Substitutions in a nanobody designed against ribosome-binding factor A

The starting design was a 121-residue nanobody (VHH), modelled with its three binding loops against a helix and nearby loops of ribosome-binding factor A from an unclassified Candidatus Omnitrophota bacterium. Nothing was measured: all structures were predicted, and every statement about binding was inferred from them.

Target sequence: MSQRSEQVAEELRKIISVILLEDINDPRKGFITITRIALTSDLRFARIFYSVLGDDATKENTRAVLEENAGYIRKLAAEQINMKYAIELKFELDKSIEHSFHIDEVLKKLKKNETVDES

Starting nanobody sequence: QVQLQESGGGLVQAGGSLRLSCAASRSNLRILAINWYRQPPGMQRELVATINSKGGTGYADSVKGRFTISRDRARNTVYLQMNSLKPEDTGVYYCNALAFDEDEGEYNFYWGQGTQVTVSS

Residues are numbered sequentially along each chain, without an antibody numbering scheme. In CDR1, Leu32 lay against target Val18 and Glu22, and Ala33 against Leu21. CDR3 followed the same helix, with Leu98 on target Ser17 and Val18, Tyr107 on Val18, Phe109 on Arg13 and Lys14, and Asn108 hydrogen-bonded to Lys14. Thr50 of CDR2 met the target loop residues Phe31 and Leu53. In the framework, Leu47 also touched target Leu53, Gln44 rested against Glu98 and His102, and Arg45 formed a salt bridge with Glu105. Each round altered the working design, meaning the best one up to that point, and was compared with it.

Round 1. G58L lowered predicted affinity sharply. Gly58, in CDR2, had only grazed target Phe31 and Leu53, and with leucine there the complex could not be modelled reliably. A hydrophobic side chain might seem suited to these neighbours, but there may have been no room for it, or the backbone may have needed glycine's flexibility. The starting design was retained.

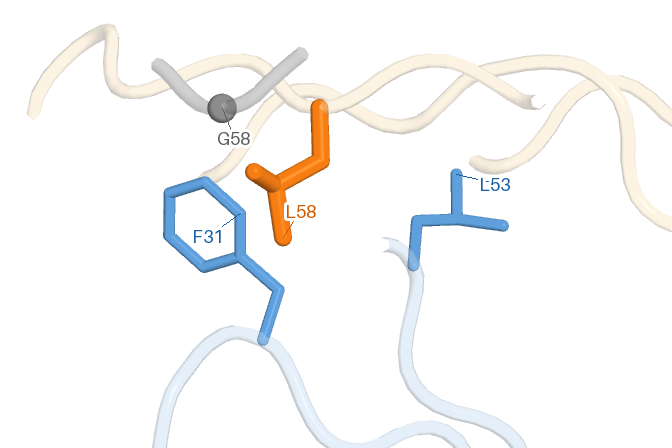
G58L beside target Phe31 and Leu53, with the old side chain in gray, the new one in orange and target residues in blue. These views use one predicted model apiece and draw its polar contacts as dashes; a bond that most other predictions lack is treated as absent in the text.

Round 2. With Y107R, predicted affinity fell steeply, and the substitution was dropped. The CDR3 tyrosine had rested on target Val18, whereas the arginine variant had no dependable placement. A flexible, charged side chain was probably a poor replacement for an aromatic ring over this nonpolar part of the helix.

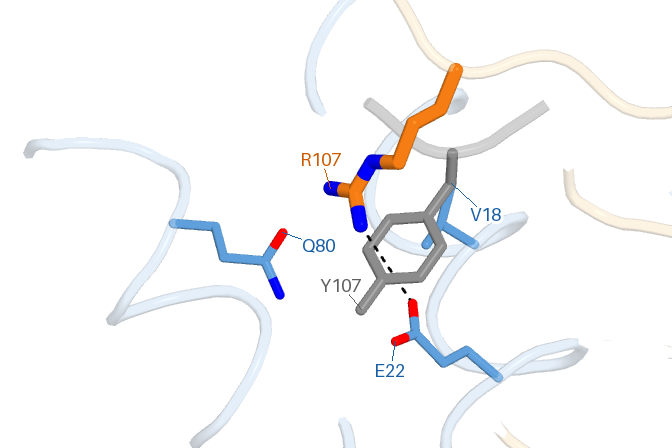
Y107R with target Val18, Glu22 and Gln80.

Round 3. G56Y+Y107G also brought a large fall in predicted affinity and was discarded. The pair added bulk in CDR2, where Gly56 had brushed target Phe31, and removed the CDR3 ring that covered Val18. No convincing complex emerged. Either crowding or lost nonpolar contact could have been responsible, and the two were not separated.

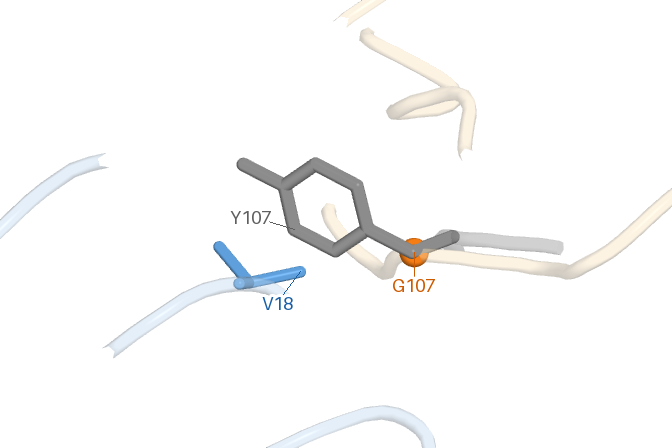
The Y107G substitution next to target Val18.

Round 4. Predicted affinity dropped markedly with T50Y, leaving the working design unchanged. Thr50 had fitted against target Phe31 and Leu53, but the tyrosine variant could not be positioned with confidence. The compact threonine presumably occupied a space too small for a ring.

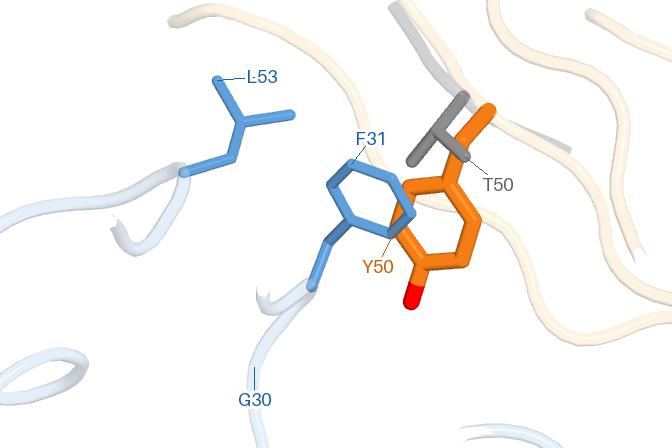
T50Y with target Gly30, Phe31 and Leu53.

Round 5. K54L+G58W caused a large drop in predicted affinity and was not kept. Both CDR2 residues had made only glancing contact, Lys54 with target Leu21 and Asn25, and Gly58 with Phe31 and Leu53. The variant's binding geometry was uncertain. Round 1 made tryptophan at position 58 a plausible cause, although the effect of losing the lysine remained unknown.

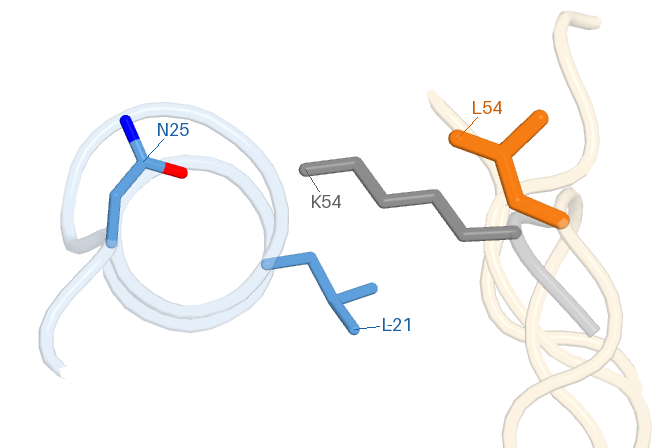
K54L near target Leu21 and Asn25, with the variant laid onto the earlier design's pose.

Round 6. After L98Q, predicted affinity was far lower, so leucine stayed. This CDR3 residue had sat against target Ser17 and Val18, and no trustworthy arrangement was found with glutamine. The side chains are of broadly similar size, which suggested that the problem was a polar amide in a place suited to hydrocarbon.

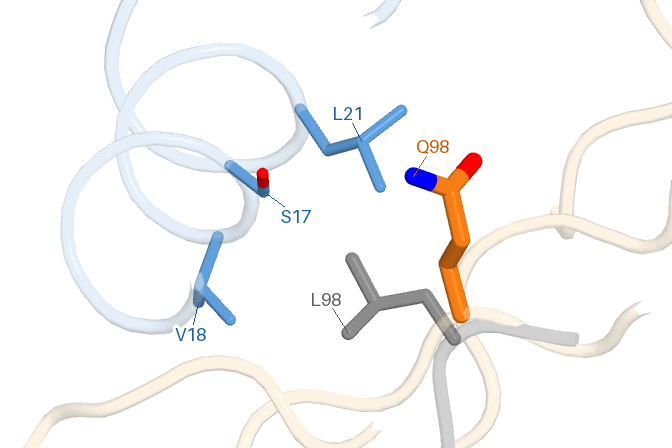
L98Q, superimposed on the earlier design's pose, with target Ser17, Val18 and Leu21.

Round 7. I34M+G56A raised predicted affinity, and the pair entered the working design. Position 34, in CDR1, had no persistent target contact as either isoleucine or methionine. In CDR2, Ala56 settled against target Phe31, which glycine had only skimmed. The added methyl group offered a reasonable explanation, but an indirect effect of Met34 on the nanobody's shape could not be excluded.

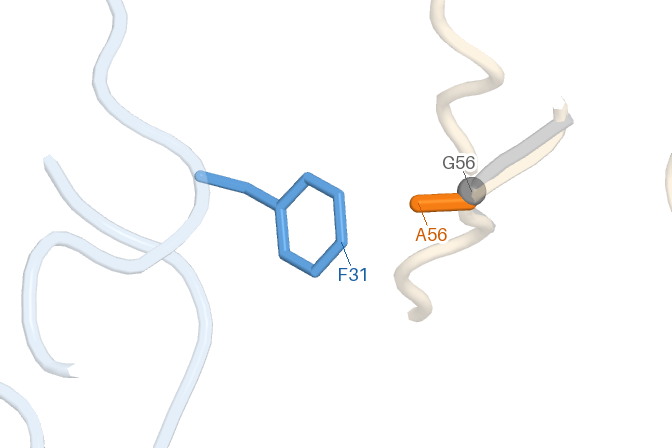
G56A beside target Phe31, with the old binder laid onto the new pose.

Round 8. Predicted affinity rose again with A56D+T57A, and both CDR2 substitutions were carried forward. Asp56 lay against target Phe31 as alanine had, while position 57 remained in marginal contact with that ring. The nanobody shifted on the target, but these contacts did not explain the gain, and neither substitution could be credited alone. Position 56 evidently did not require a nonpolar residue.

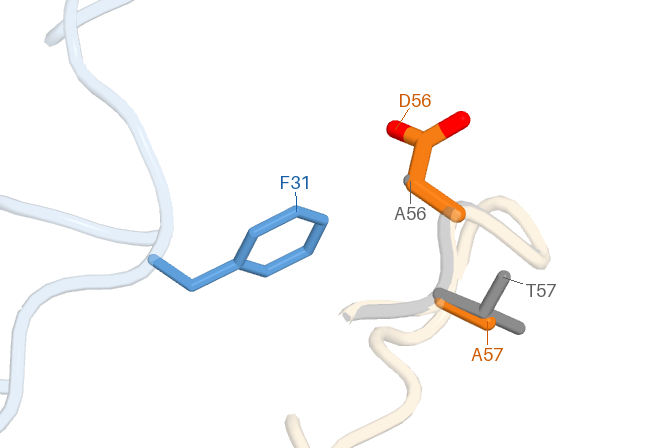
A56D+T57A near target Phe31, with the old binder superimposed on the new pose.

Round 9. Y107L reduced predicted affinity and was rejected. Leucine kept the contact with target Val18 and also reached Lys14, but the pose moved and the nanobody's Leu32 lost its contact with target Glu22. The fall was milder than with arginine in round 2. Nonpolar character may therefore have met part of the need here, with the tyrosine ring better at holding the neighbouring loops in place.

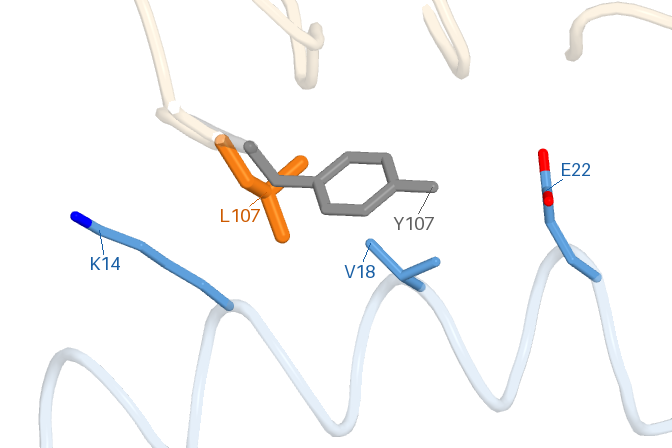
Y107L with target Lys14, Val18 and Glu22.

Round 10. A steep fall in predicted affinity followed G58D+F109V, and neither substitution was adopted. Aspartate put a charge where Gly58 had lightly touched target Phe31 and Leu53. Valine shortened the CDR3 side chain that had lain against target Arg13 and Lys14. The complex was not reliably predicted, and either change could have accounted for that.

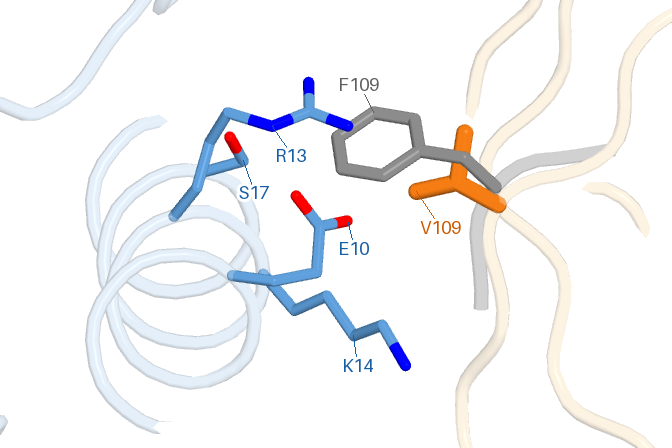
F109V on the earlier design's pose, with target Glu10, Arg13, Lys14 and Ser17.

Round 11. F109L by itself lowered predicted affinity greatly, and phenylalanine was retained. Its contact with target Arg13 and Lys14 gave way to a complex with no well-defined placement. A flat aromatic ring can lie along the hydrocarbon stems of such residues and interact favourably with their positive charges. Leucine preserves hydrophobicity but lacks that face, which may be why it did not suffice.

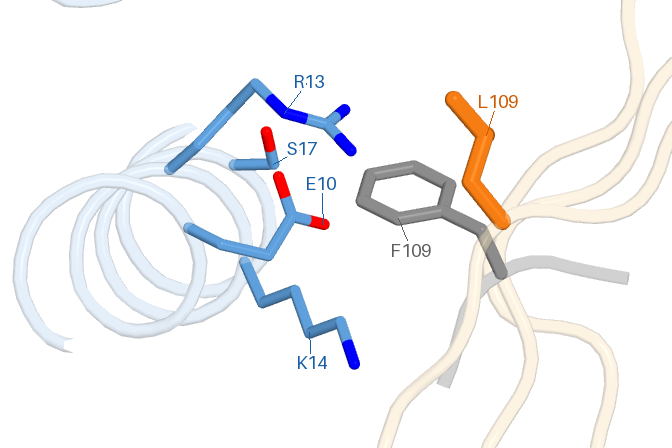
F109L with target Glu10, Arg13, Lys14 and Ser17.

Round 12. L32K+F109L left predicted affinity far below that of the working design and was set aside. At this stage Leu32, in CDR1, contacted target Val18, Leu21 and Glu22. Lysine could in principle pair with that glutamate, but no credible pose was obtained. Because F109L alone had already caused a large fall, the round said little about lysine, except that it did not rescue the variant.

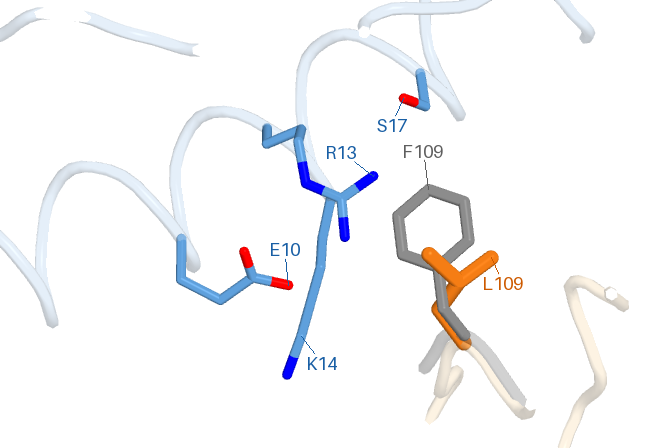
F109L among target Glu10, Arg13, Lys14 and Ser17, with the variant laid onto the earlier design's pose.

Round 13. With G58R, predicted affinity fell heavily, and glycine was kept. Its faint contact with target Phe31 and Leu53 was replaced by an uncertain binding arrangement. Leucine and arginine had now each had this effect alone, pointing to space or backbone shape more than to charge.

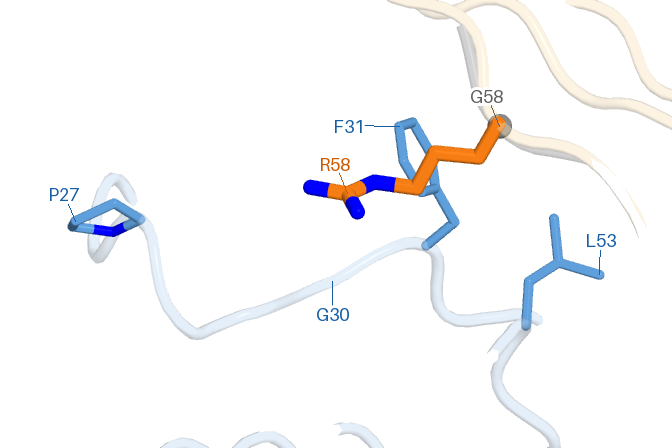
G58R placed on the earlier design's pose, with target Pro27, Gly30, Phe31 and Leu53.

Round 14. Y59R lowered predicted affinity and was not carried forward. This CDR2 position only just reached target Leu53 with either side chain. The pose shifted and framework Gln44 gained a contact with target Ser100, yet these changes gave no clear reason for the decline.

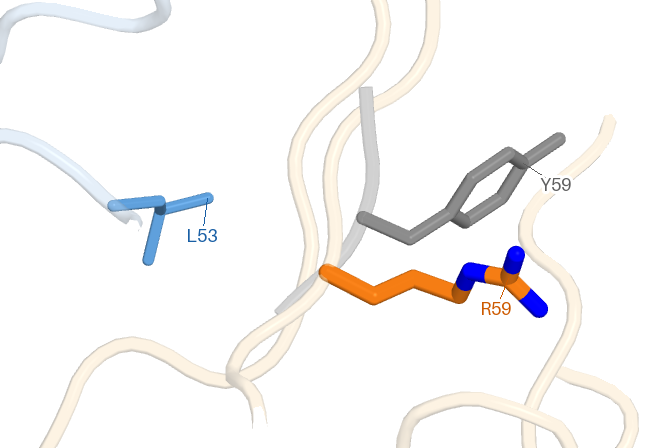
Y59R near target Leu53.

Round 15. Predicted affinity rose with L32Y, which joined the working design. Tyrosine kept the CDR1 contacts with target Val18 and Glu22 but gave up that with Leu21. The nanobody also moved, and its Ser53, in CDR2, gained a hydrogen bond to target Glu22. A ring with a polar tip plausibly suited this boundary between nonpolar and acidic surface, and part of the benefit may have come through the new bond.

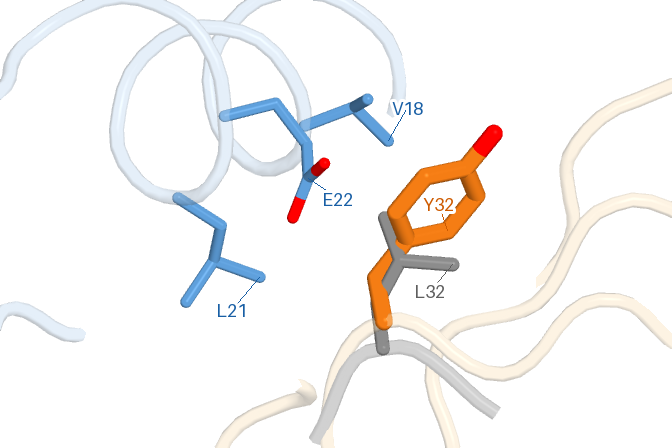
L32Y with target Val18, Leu21 and Glu22.

Round 16. G58A produced a large fall in predicted affinity, so the working design stood. Alanine made firmer contact with target Phe31 than glycine had, but it no longer brushed Leu53 and the pose shifted. Even a methyl group was thus unfavourable, consistent with a very close approach or a backbone conformation that required glycine.

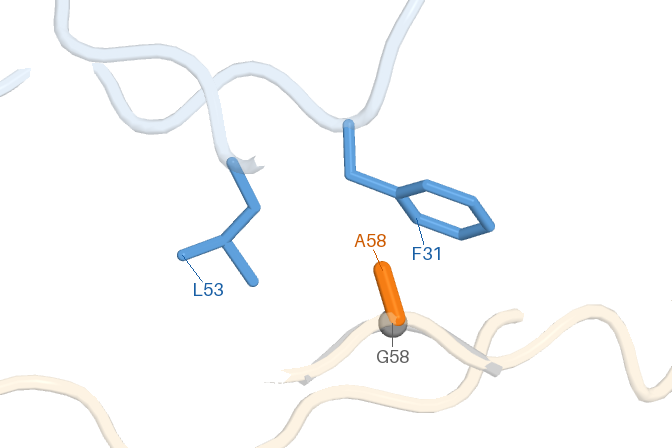
G58A beside target Phe31 and Leu53, with the old binder laid onto the new pose.

Round 17. Y32N decreased predicted affinity, and tyrosine was retained. Asparagine formed a hydrogen bond to target Glu22, but the contact with Val18 was lost and the pose changed. The new bond apparently did not make up for the surface that the ring had covered.

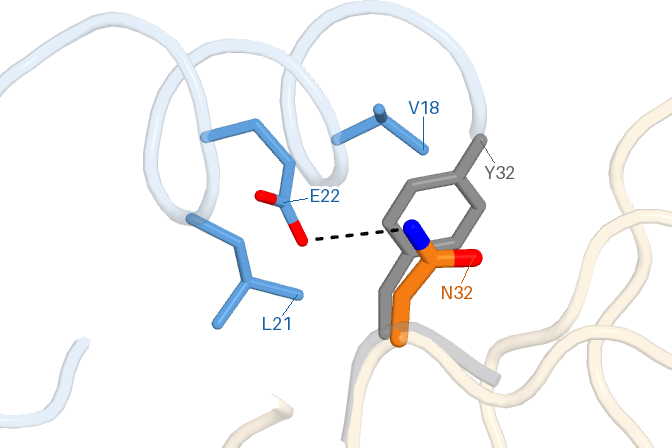
Y32N with target Val18, Leu21 and Glu22, the old binder being superimposed on the new pose.

The best design overall came from round 15 and carried L32Y+I34M+G56D+T57A relative to the start. Its predicted affinity was far higher than that of the starting design, and its interface was modelled with confidence.

Final nanobody sequence: QVQLQESGGGLVQAGGSLRLSCAASRSNLRIYAMNWYRQPPGMQRELVATINSKGDAGYADSVKGRFTISRDRARNTVYLQMNSLKPEDTGVYYCNALAFDEDEGEYNFYWGQGTQVTVSS

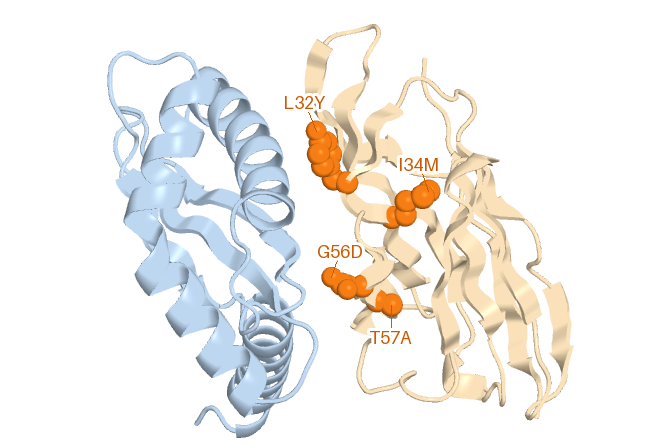
The whole final complex, with the target in pale blue, the binder in pale orange and side chains that differ from the start as orange spheres.

The predictions favoured a binder that covered the target helix from Arg13 to Glu22 with aromatic and nonpolar side chains. Target Val18 was central, meeting the binder's Tyr32, Leu98 and Tyr107, while Phe109 lay against target Arg13 and Lys14 and Ala33 against Leu21. Tyrosine outperformed the other residues tried singly at positions 32 and 107, and leucine could not replace the ring at 109. Hydrogen bonds accompanied this patch in the final model, from binder Asn108 to target Lys14, Ser53 to Glu22 and Lys54 to Asn25, although none was tested alone.

Near target Phe31 and Leu53, where framework Leu47 also made contact, the predictions favoured compact binder residues: threonine at 50, alanine or aspartate at 56, and only glycine at 58. Tyrosine was preferred to arginine at 59, for unclear reasons. The changes to avoid, by these models, were adding any side chain at 58, enlarging position 50, removing the CDR3 rings, and trading the nonpolar cover over target Val18 for polar or charged groups.